# Mutating a nanobody against YbgC

Target, the bacterial acyl-CoA thioester hydrolase YbgC: MIESRSQITVRYAETDMMGIVYHGNYLPWFEVGRTTLLKECGFPYRELESQGYLLPVIELGVKYQRPALYDDTLTIITRLKERPSLRIHLEYEVRRGDELLVTGFTTHVFINKAGEPVRPPATLVARMQELFAP

Starting nanobody, numbered sequentially: EVQLAESGGGLVEPGGSLRLSCAASGRVLRIHLLGWGRQAPGKQRELVATILSEGYAYYVDSVKGRFTISRDNAKNTVYLQMNSLKPEDTAVYYCNALYQVTDDEFAASWGQGTQVTVSS

The two are predicted to dock like this:
Amino acid sequence: MIESRSQITVRYAETDMMGIVYHGNYLPWFEVGRTTLLKECGFPYRELESQGYLLPVIELGVKYQRPALYDDTLTIITRLKERPSLRIHLEYEVRRGDELLVTGFTTHVFINKAGEPVRPPATLVARMQELFAP
Amino acid sequence: EVQLAESGGGLVEPGGSLRLSCAASGRVLRIHLLGWGRQAPGKQRELVATILSEGYAYYVDSVKGRFTISRDNAKNTVYLQMNSLKPEDTAVYYCNALYQVTDDEFAASWGQGTQVTVSS
């Protein structure tokens, strides 16, 4: 299992007039977590794109348990629990200290710039085999 | 295989609007993404916007704030509302689907295209 942690502070623009984070704002934070995890594995999103790979979301889900509020300090925990194959499946938690606020997932496939599905980069496959070795 | 039928192209003045639509059909496990690409003369086709069945949309930077993608899951139809059109938006617009054929196979389909021309 591979895990990354990102920390953010909720900004006023991310909240409604009651100081509550908009439901849709958790998705950009998932993106922060995803890009951080891939970068820590050696695959900054910019490098993947320069090699002609795009990584669209093909499924997502979010479960809102407790609201995040203006000026909260949040930890975005991103987990890759299974070695990727055709899909990369990521799970997310948003926490305020030990308090779980939101969970979610995203599933991705690789496509080329023409929009056609492709196999993951060979270097990514090799790296993930190393990271998931018993 | 998914078949795609586009409509709604035409000629408009700069600043004008058009609404494209595309109906998707075919036997597949799941259509994950519906979307639009475009190809200007002498250029490669580029993705413009995509949308998940859950309603999450992605746009390339050049159309953000001007184009809105939407989807009717009951009709398997995707729409592109194009506002504040510019001459550089002139292209053939293609409907696109990314879908699951089997548990371990994904594929993409593209429509035949509809012409959008922005000129005075």

Nothing was assayed; all structures and effects on binding are model predictions.

## Round 1

The nanobody's CDR3 took three mutations: Leu98 to His, Asp104 to Thr and Ala108 to Gly. Affinity was estimated to be far lower than that of the parent, the best design so far. Leu98 had packed against target Ile111 and Pro117, while the other two only grazed the target. No reliable pose emerged, and no single mutation could be blamed.

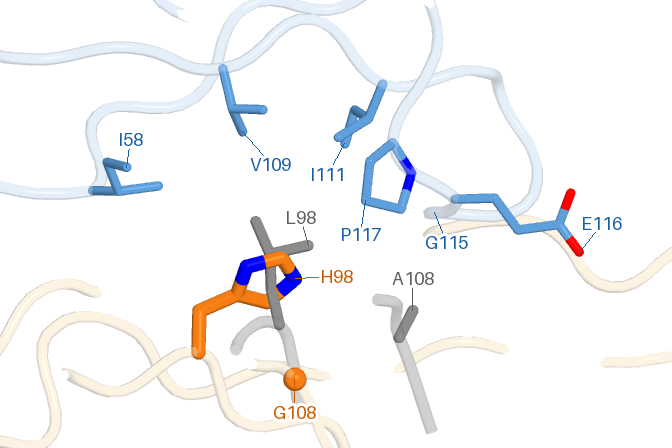
Leu98 to His and Ala108 to Gly near target Ile111 and Pro117, with old side chains gray, new ones orange and target residues blue. Only one of the repeated predictions is pictured each time, with dashes for its possible hydrogen bonds; the text follows the consensus of the predictions, so the two can differ.

## Round 2

Tyr58 to Met, in CDR2, left predicted binding about steady. The tyrosine had made no lasting contact and the methionine only brushed target Val57, so little was at stake.

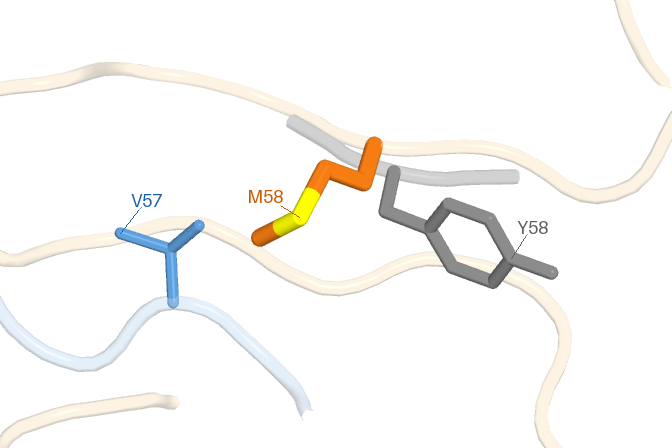
Tyr58 to Met with target Val57.

## Round 3

With Leu98 to Tyr, the modelled hold was far looser than the parent's. No dependable pose was found. The larger ring may not have fitted against target Ile111 and Pro117 in this parent.

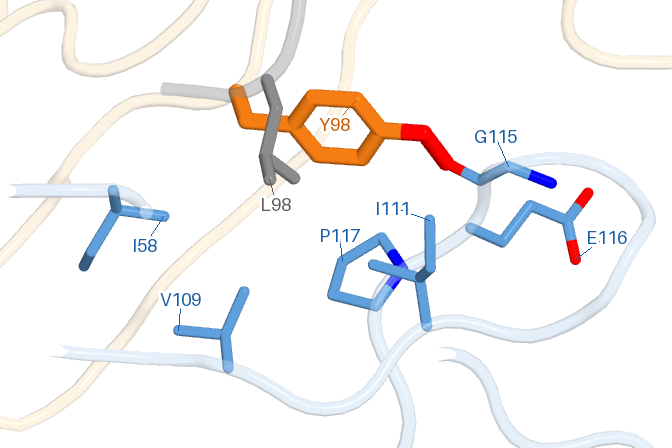
Leu98 to Tyr with target Ile111, Gly115 and Pro117.

## Round 4

Leu52 to Asn, in CDR2, raised the estimated affinity and was carried forward. Leucine had packed against target Val57, Ile58 and Leu60. Asparagine kept the Ile58 contact and hydrogen-bonded to the Val57 backbone, suggesting that a small amide suited this spot better than a purely hydrophobic group.

Elsewhere, binder Leu33 reached target Ile58, and framework Leu47 packed on target Gly115 and formed a backbone-to-backbone hydrogen bond with target Lys113. Binder His32 lost its bond to the target's Ile58 backbone.

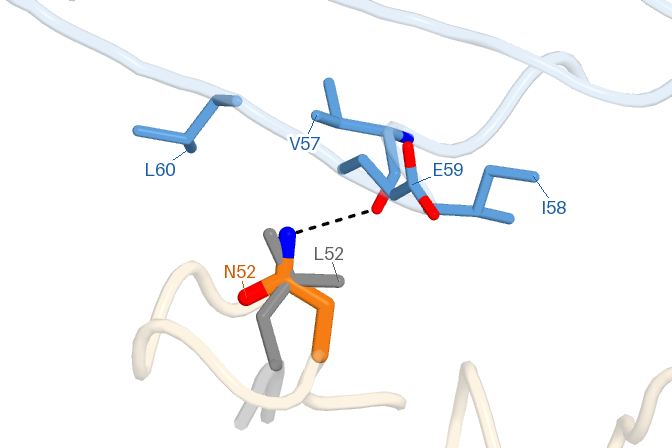
Leu52 to Asn with target Val57, Ile58 and Leu60.

## Round 5

Arg30 to Tyr in CDR1, with Tyr58 to Lys and Leu98 to Gln, made predicted binding deteriorate sharply. The original residues had supplied, respectively, a salt bridge to target Glu59, packing on target Leu54, and packing on target Ile111 and Pro117. The variant had no trustworthy pose, and the three effects could not be separated.

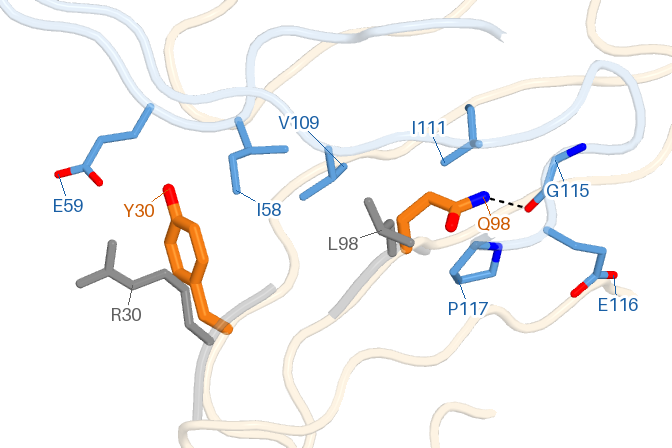
Leu98 to Gln and Arg30 to Tyr with target Glu59, Ile111 and Pro117.

## Round 6

Judged against the parent, Tyr56 to Leu in CDR2 gave a modelled hold neither firmer nor looser. Leucine still covered target Val57 and Leu60 but no longer reached Leu27, and some packing elsewhere lapsed. An aromatic ring appeared dispensable here, and the parent stayed.

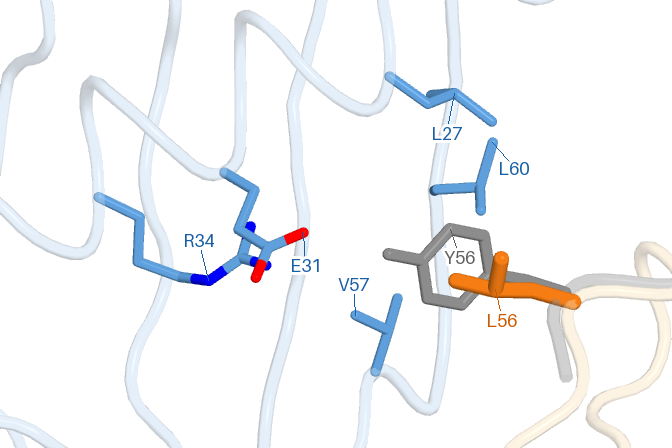
Tyr56 to Leu with target Leu27, Val57 and Leu60.

## Round 7

Glu54 to Gln, in CDR2, had a higher estimated affinity and became the parent. Glutamate had simply packed on target Leu60. Glutamine also touched target Glu59 and hydrogen-bonded to the Leu60 backbone. Its amide can donate a hydrogen bond and carries no charge to repel Glu59, which plausibly explained the gain. This came despite binder Arg30 and His32 both losing contact with Glu59.

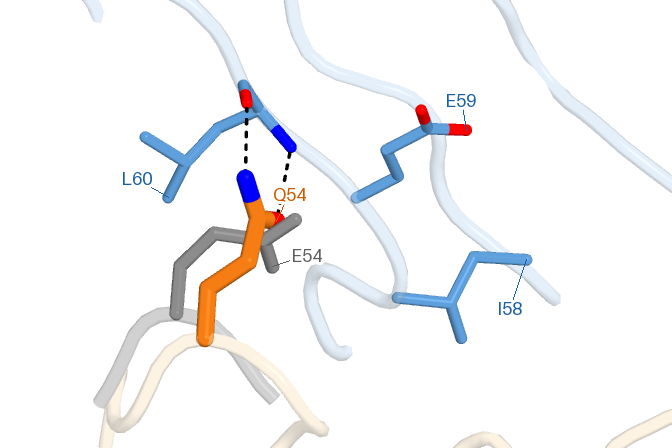
Glu54 to Gln with target Glu59 and Leu60.

## Round 8

Phe106 to Met, in CDR3, left predicted binding much as it was. Methionine kept target Arg87, Val109 and Pro117 but gave up Ile58 and Leu86. Binder Leu98 slipped off target Ile111, while framework Trp110 gained target Gly115 and Glu116, perhaps compensating. The mutation was not kept.

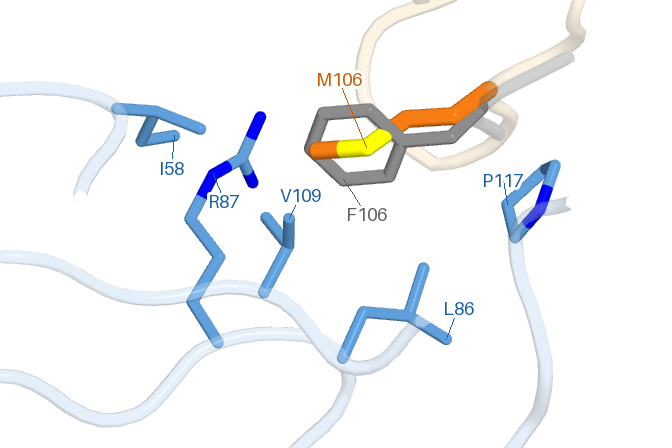
Phe106 to Met with target Ile58, Arg87, Val109 and Pro117.

## Round 9

Tyr58 to Met, Gln100 to Asp and Glu105 to Lys together neither tightened nor loosened the modelled hold. Met58 packed on target Pro56, whereas tyrosine had skimmed Leu54. In CDR3, Asp100 turned a hydrogen bond with target Arg87 into a salt bridge, and position 105 remained peripheral. Framework Arg45 paired with target Glu116, but lost packing on target Ile111 and Ile58 may have offset these gains.

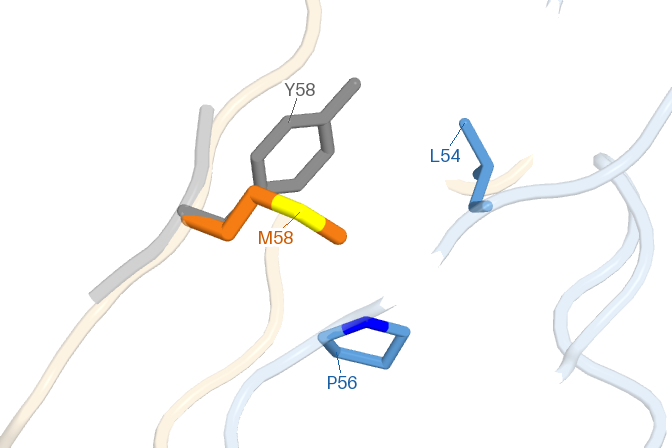
Tyr58 to Met with target Leu54 and Pro56.

## Round 10

The variant combining Tyr58 to Met, Asp103 to Pro and Glu105 to Lys had an estimated affinity close to the parent's. Met58 again met target Pro56. Both CDR3 positions were marginal: Pro103 grazed target Arg87 as aspartate had, and Lys105 lost a faint contact with target Leu86.

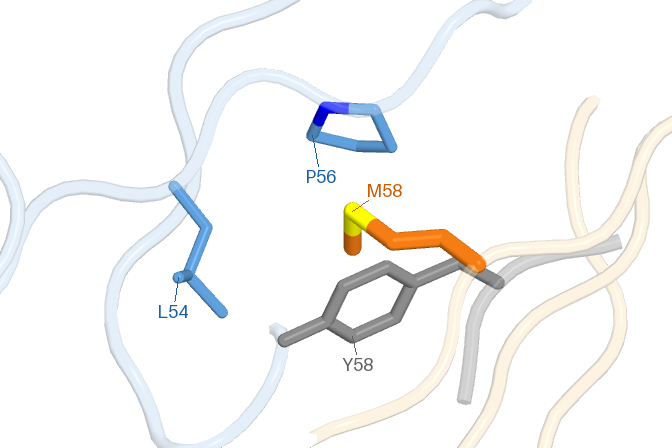
Tyr58 to Met beside target Leu54 and Pro56.

## Round 11

Tyr58 to Met alone, now on the Asn52 and Gln54 parent, held predicted binding steady. Methionine packed on target Pro56 and binder Trp110 hydrogen-bonded to the target's Ala114 backbone, but these additions brought no clear advantage.

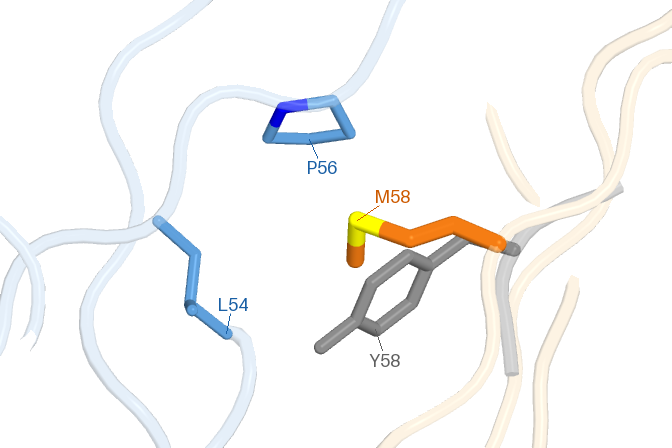
Tyr58 to Met near target Leu54 and Pro56.

## Round 12

With Asn52 to Lys, Asp104 to Thr and Phe106 to Tyr, the modelled hold was much looser than the parent's. No credible pose remained. Lysine removed the amide that bonded to target Val57, and tyrosine brought a hydroxyl to a largely hydrophobic patch including target Ile58, Val109 and Pro117. Either could have hurt, and Thr104, shared with round 1, could not be cleared.

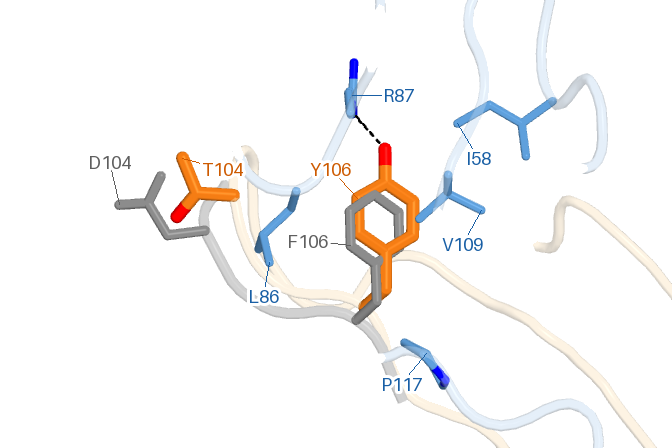
Phe106 to Tyr and Asp104 to Thr with target Leu86, Arg87 and Val109.

## Round 13

Gln54 to Phe gave an estimated affinity far below the parent's. The ring still packed on target Glu59 and Leu60 but could not form the backbone hydrogen bond. Binder Asn52 lost target Ile58, and binder Tyr56 lost target Leu27 and Leu60, suggesting that the added bulk displaced CDR2.

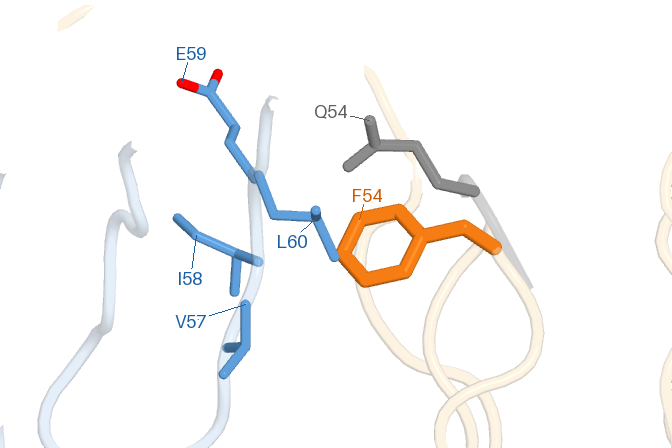
Gln54 to Phe with target Ile58, Glu59 and Leu60.

## Round 14

Ala107 to Thr, in CDR3, left predicted binding essentially unchanged. Both residues only brushed target Pro117. As in round 8, binder Trp110 gained target Gly115 and Glu116 while binder Leu98 lost target Ile111.

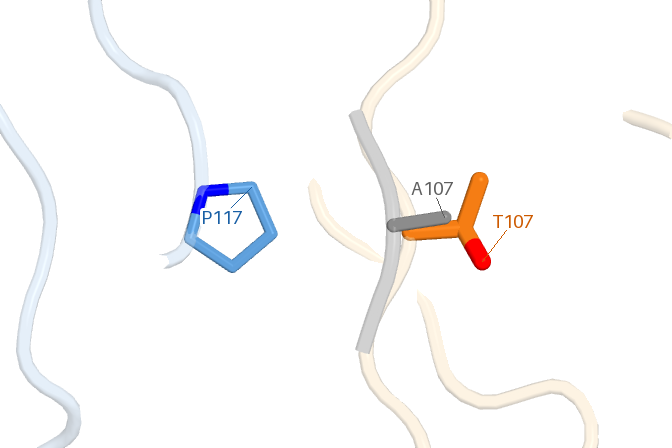
Ala107 to Thr with target Pro117.

## Round 15

Tyr58 to Met, Leu98 to Tyr and Gln100 to Asp together gave a firmer modelled hold, and all were carried forward. Met58 packed on target Leu54 and Pro56, and Asp100 formed a salt bridge with target Arg87. Tyr98 kept leucine's contacts with target Ile111 and Pro117, adding packing and a hydrogen bond at the target's Gly115 backbone. Framework Arg45 engaged target Ala114 and Glu116, and framework Leu47 reached target Ile111, although binder Phe106 left target Ile58 and Arg87.

Met58 and Asp100 had been neutral alongside Lys105 in round 9, which hinted at a role for Tyr98 without isolating it. Since Tyr98 alone had fared so poorly in round 3, its effect probably depended on the other mutations now present.

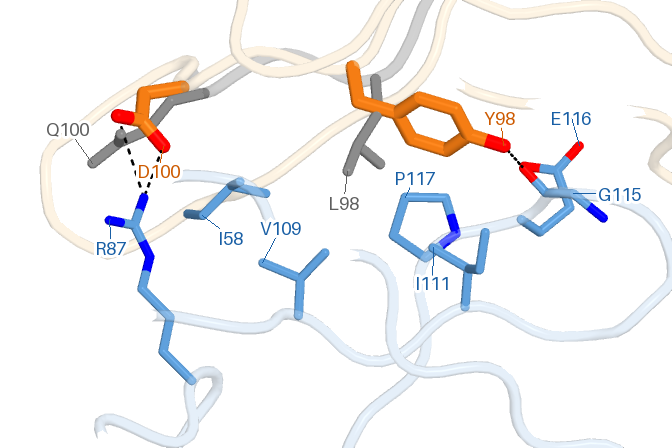
Leu98 to Tyr and Gln100 to Asp with target Arg87, Ile111, Gly115 and Pro117.

## Round 16

Gln54 to Val lowered the estimated affinity. Valine still packed on target Leu60 but lost the backbone hydrogen bond, and binder Met58 left target Leu54. Binder Arg30 regained its salt bridge to target Glu59 without rescuing the variant. With round 13, this suggested that position 54 needed hydrogen bonding as well as neutrality.

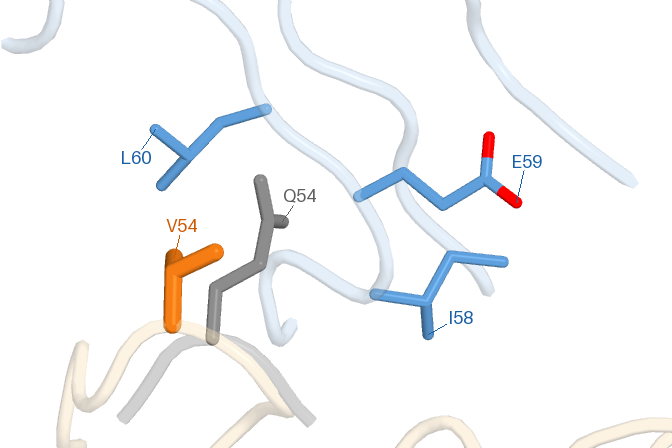
Gln54 to Val with target Glu59 and Leu60.

## Final design

The best design came from round 15 and carried Leu52 to Asn, Glu54 to Gln, Tyr58 to Met, Leu98 to Tyr and Gln100 to Asp. It was predicted to bind far better than the start, with a confidently modelled interface.

Final sequence: EVQLAESGGGLVEPGGSLRLSCAASGRVLRIHLLGWGRQAPGKQRELVATINSQGYAMYVDSVKGRFTISRDNAKNTVYLQMNSLKPEDTAVYYCNAYYDVTDDEFAASWGQGTQVTVSS

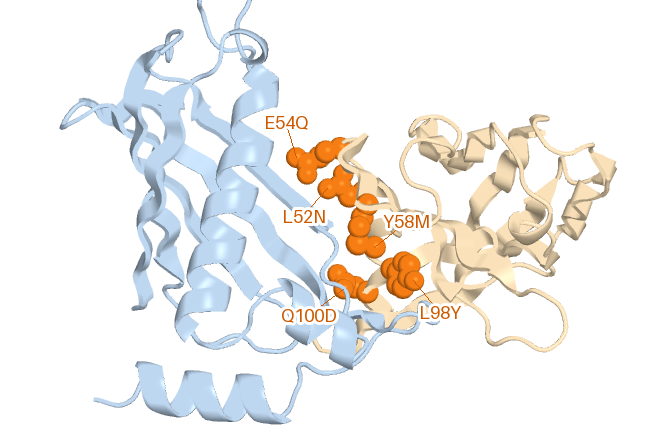
The final complex, with the target pale blue, the binder pale orange and side chains that differ from the start as orange spheres.

## What the target wants from a binder

Along target Val57 to Leu60, the predictions favored neutral amides that hydrogen-bond to the backbone: binder Asn52 and Gln54, the only gains traced to single mutations. Hydrophobic packing surrounded them, from binder Leu33, Tyr or Leu at 56, and Met or Tyr at 58.

Across target Val109 to Pro117, they favored hydrophobic cover from Phe or Met at binder position 106 and from Leu98, or Tyr98 in the final combination. Framework Arg45, Leu47 and Trp110 engaged the target's Lys113 to Glu116 loop. Binder Asp100 complemented target Arg87, though its own benefit was unproven.

The predictions disfavored Glu, Val and especially Phe at binder position 54, and Tyr98 alone on the starting sequence. His98, Gln98 and Lys52 appeared only in poorly performing combinations and remain suspect. The mutations tried at peripheral binder positions 103, 105 and 107 offered little, and the Arg30 salt bridge appeared expendable.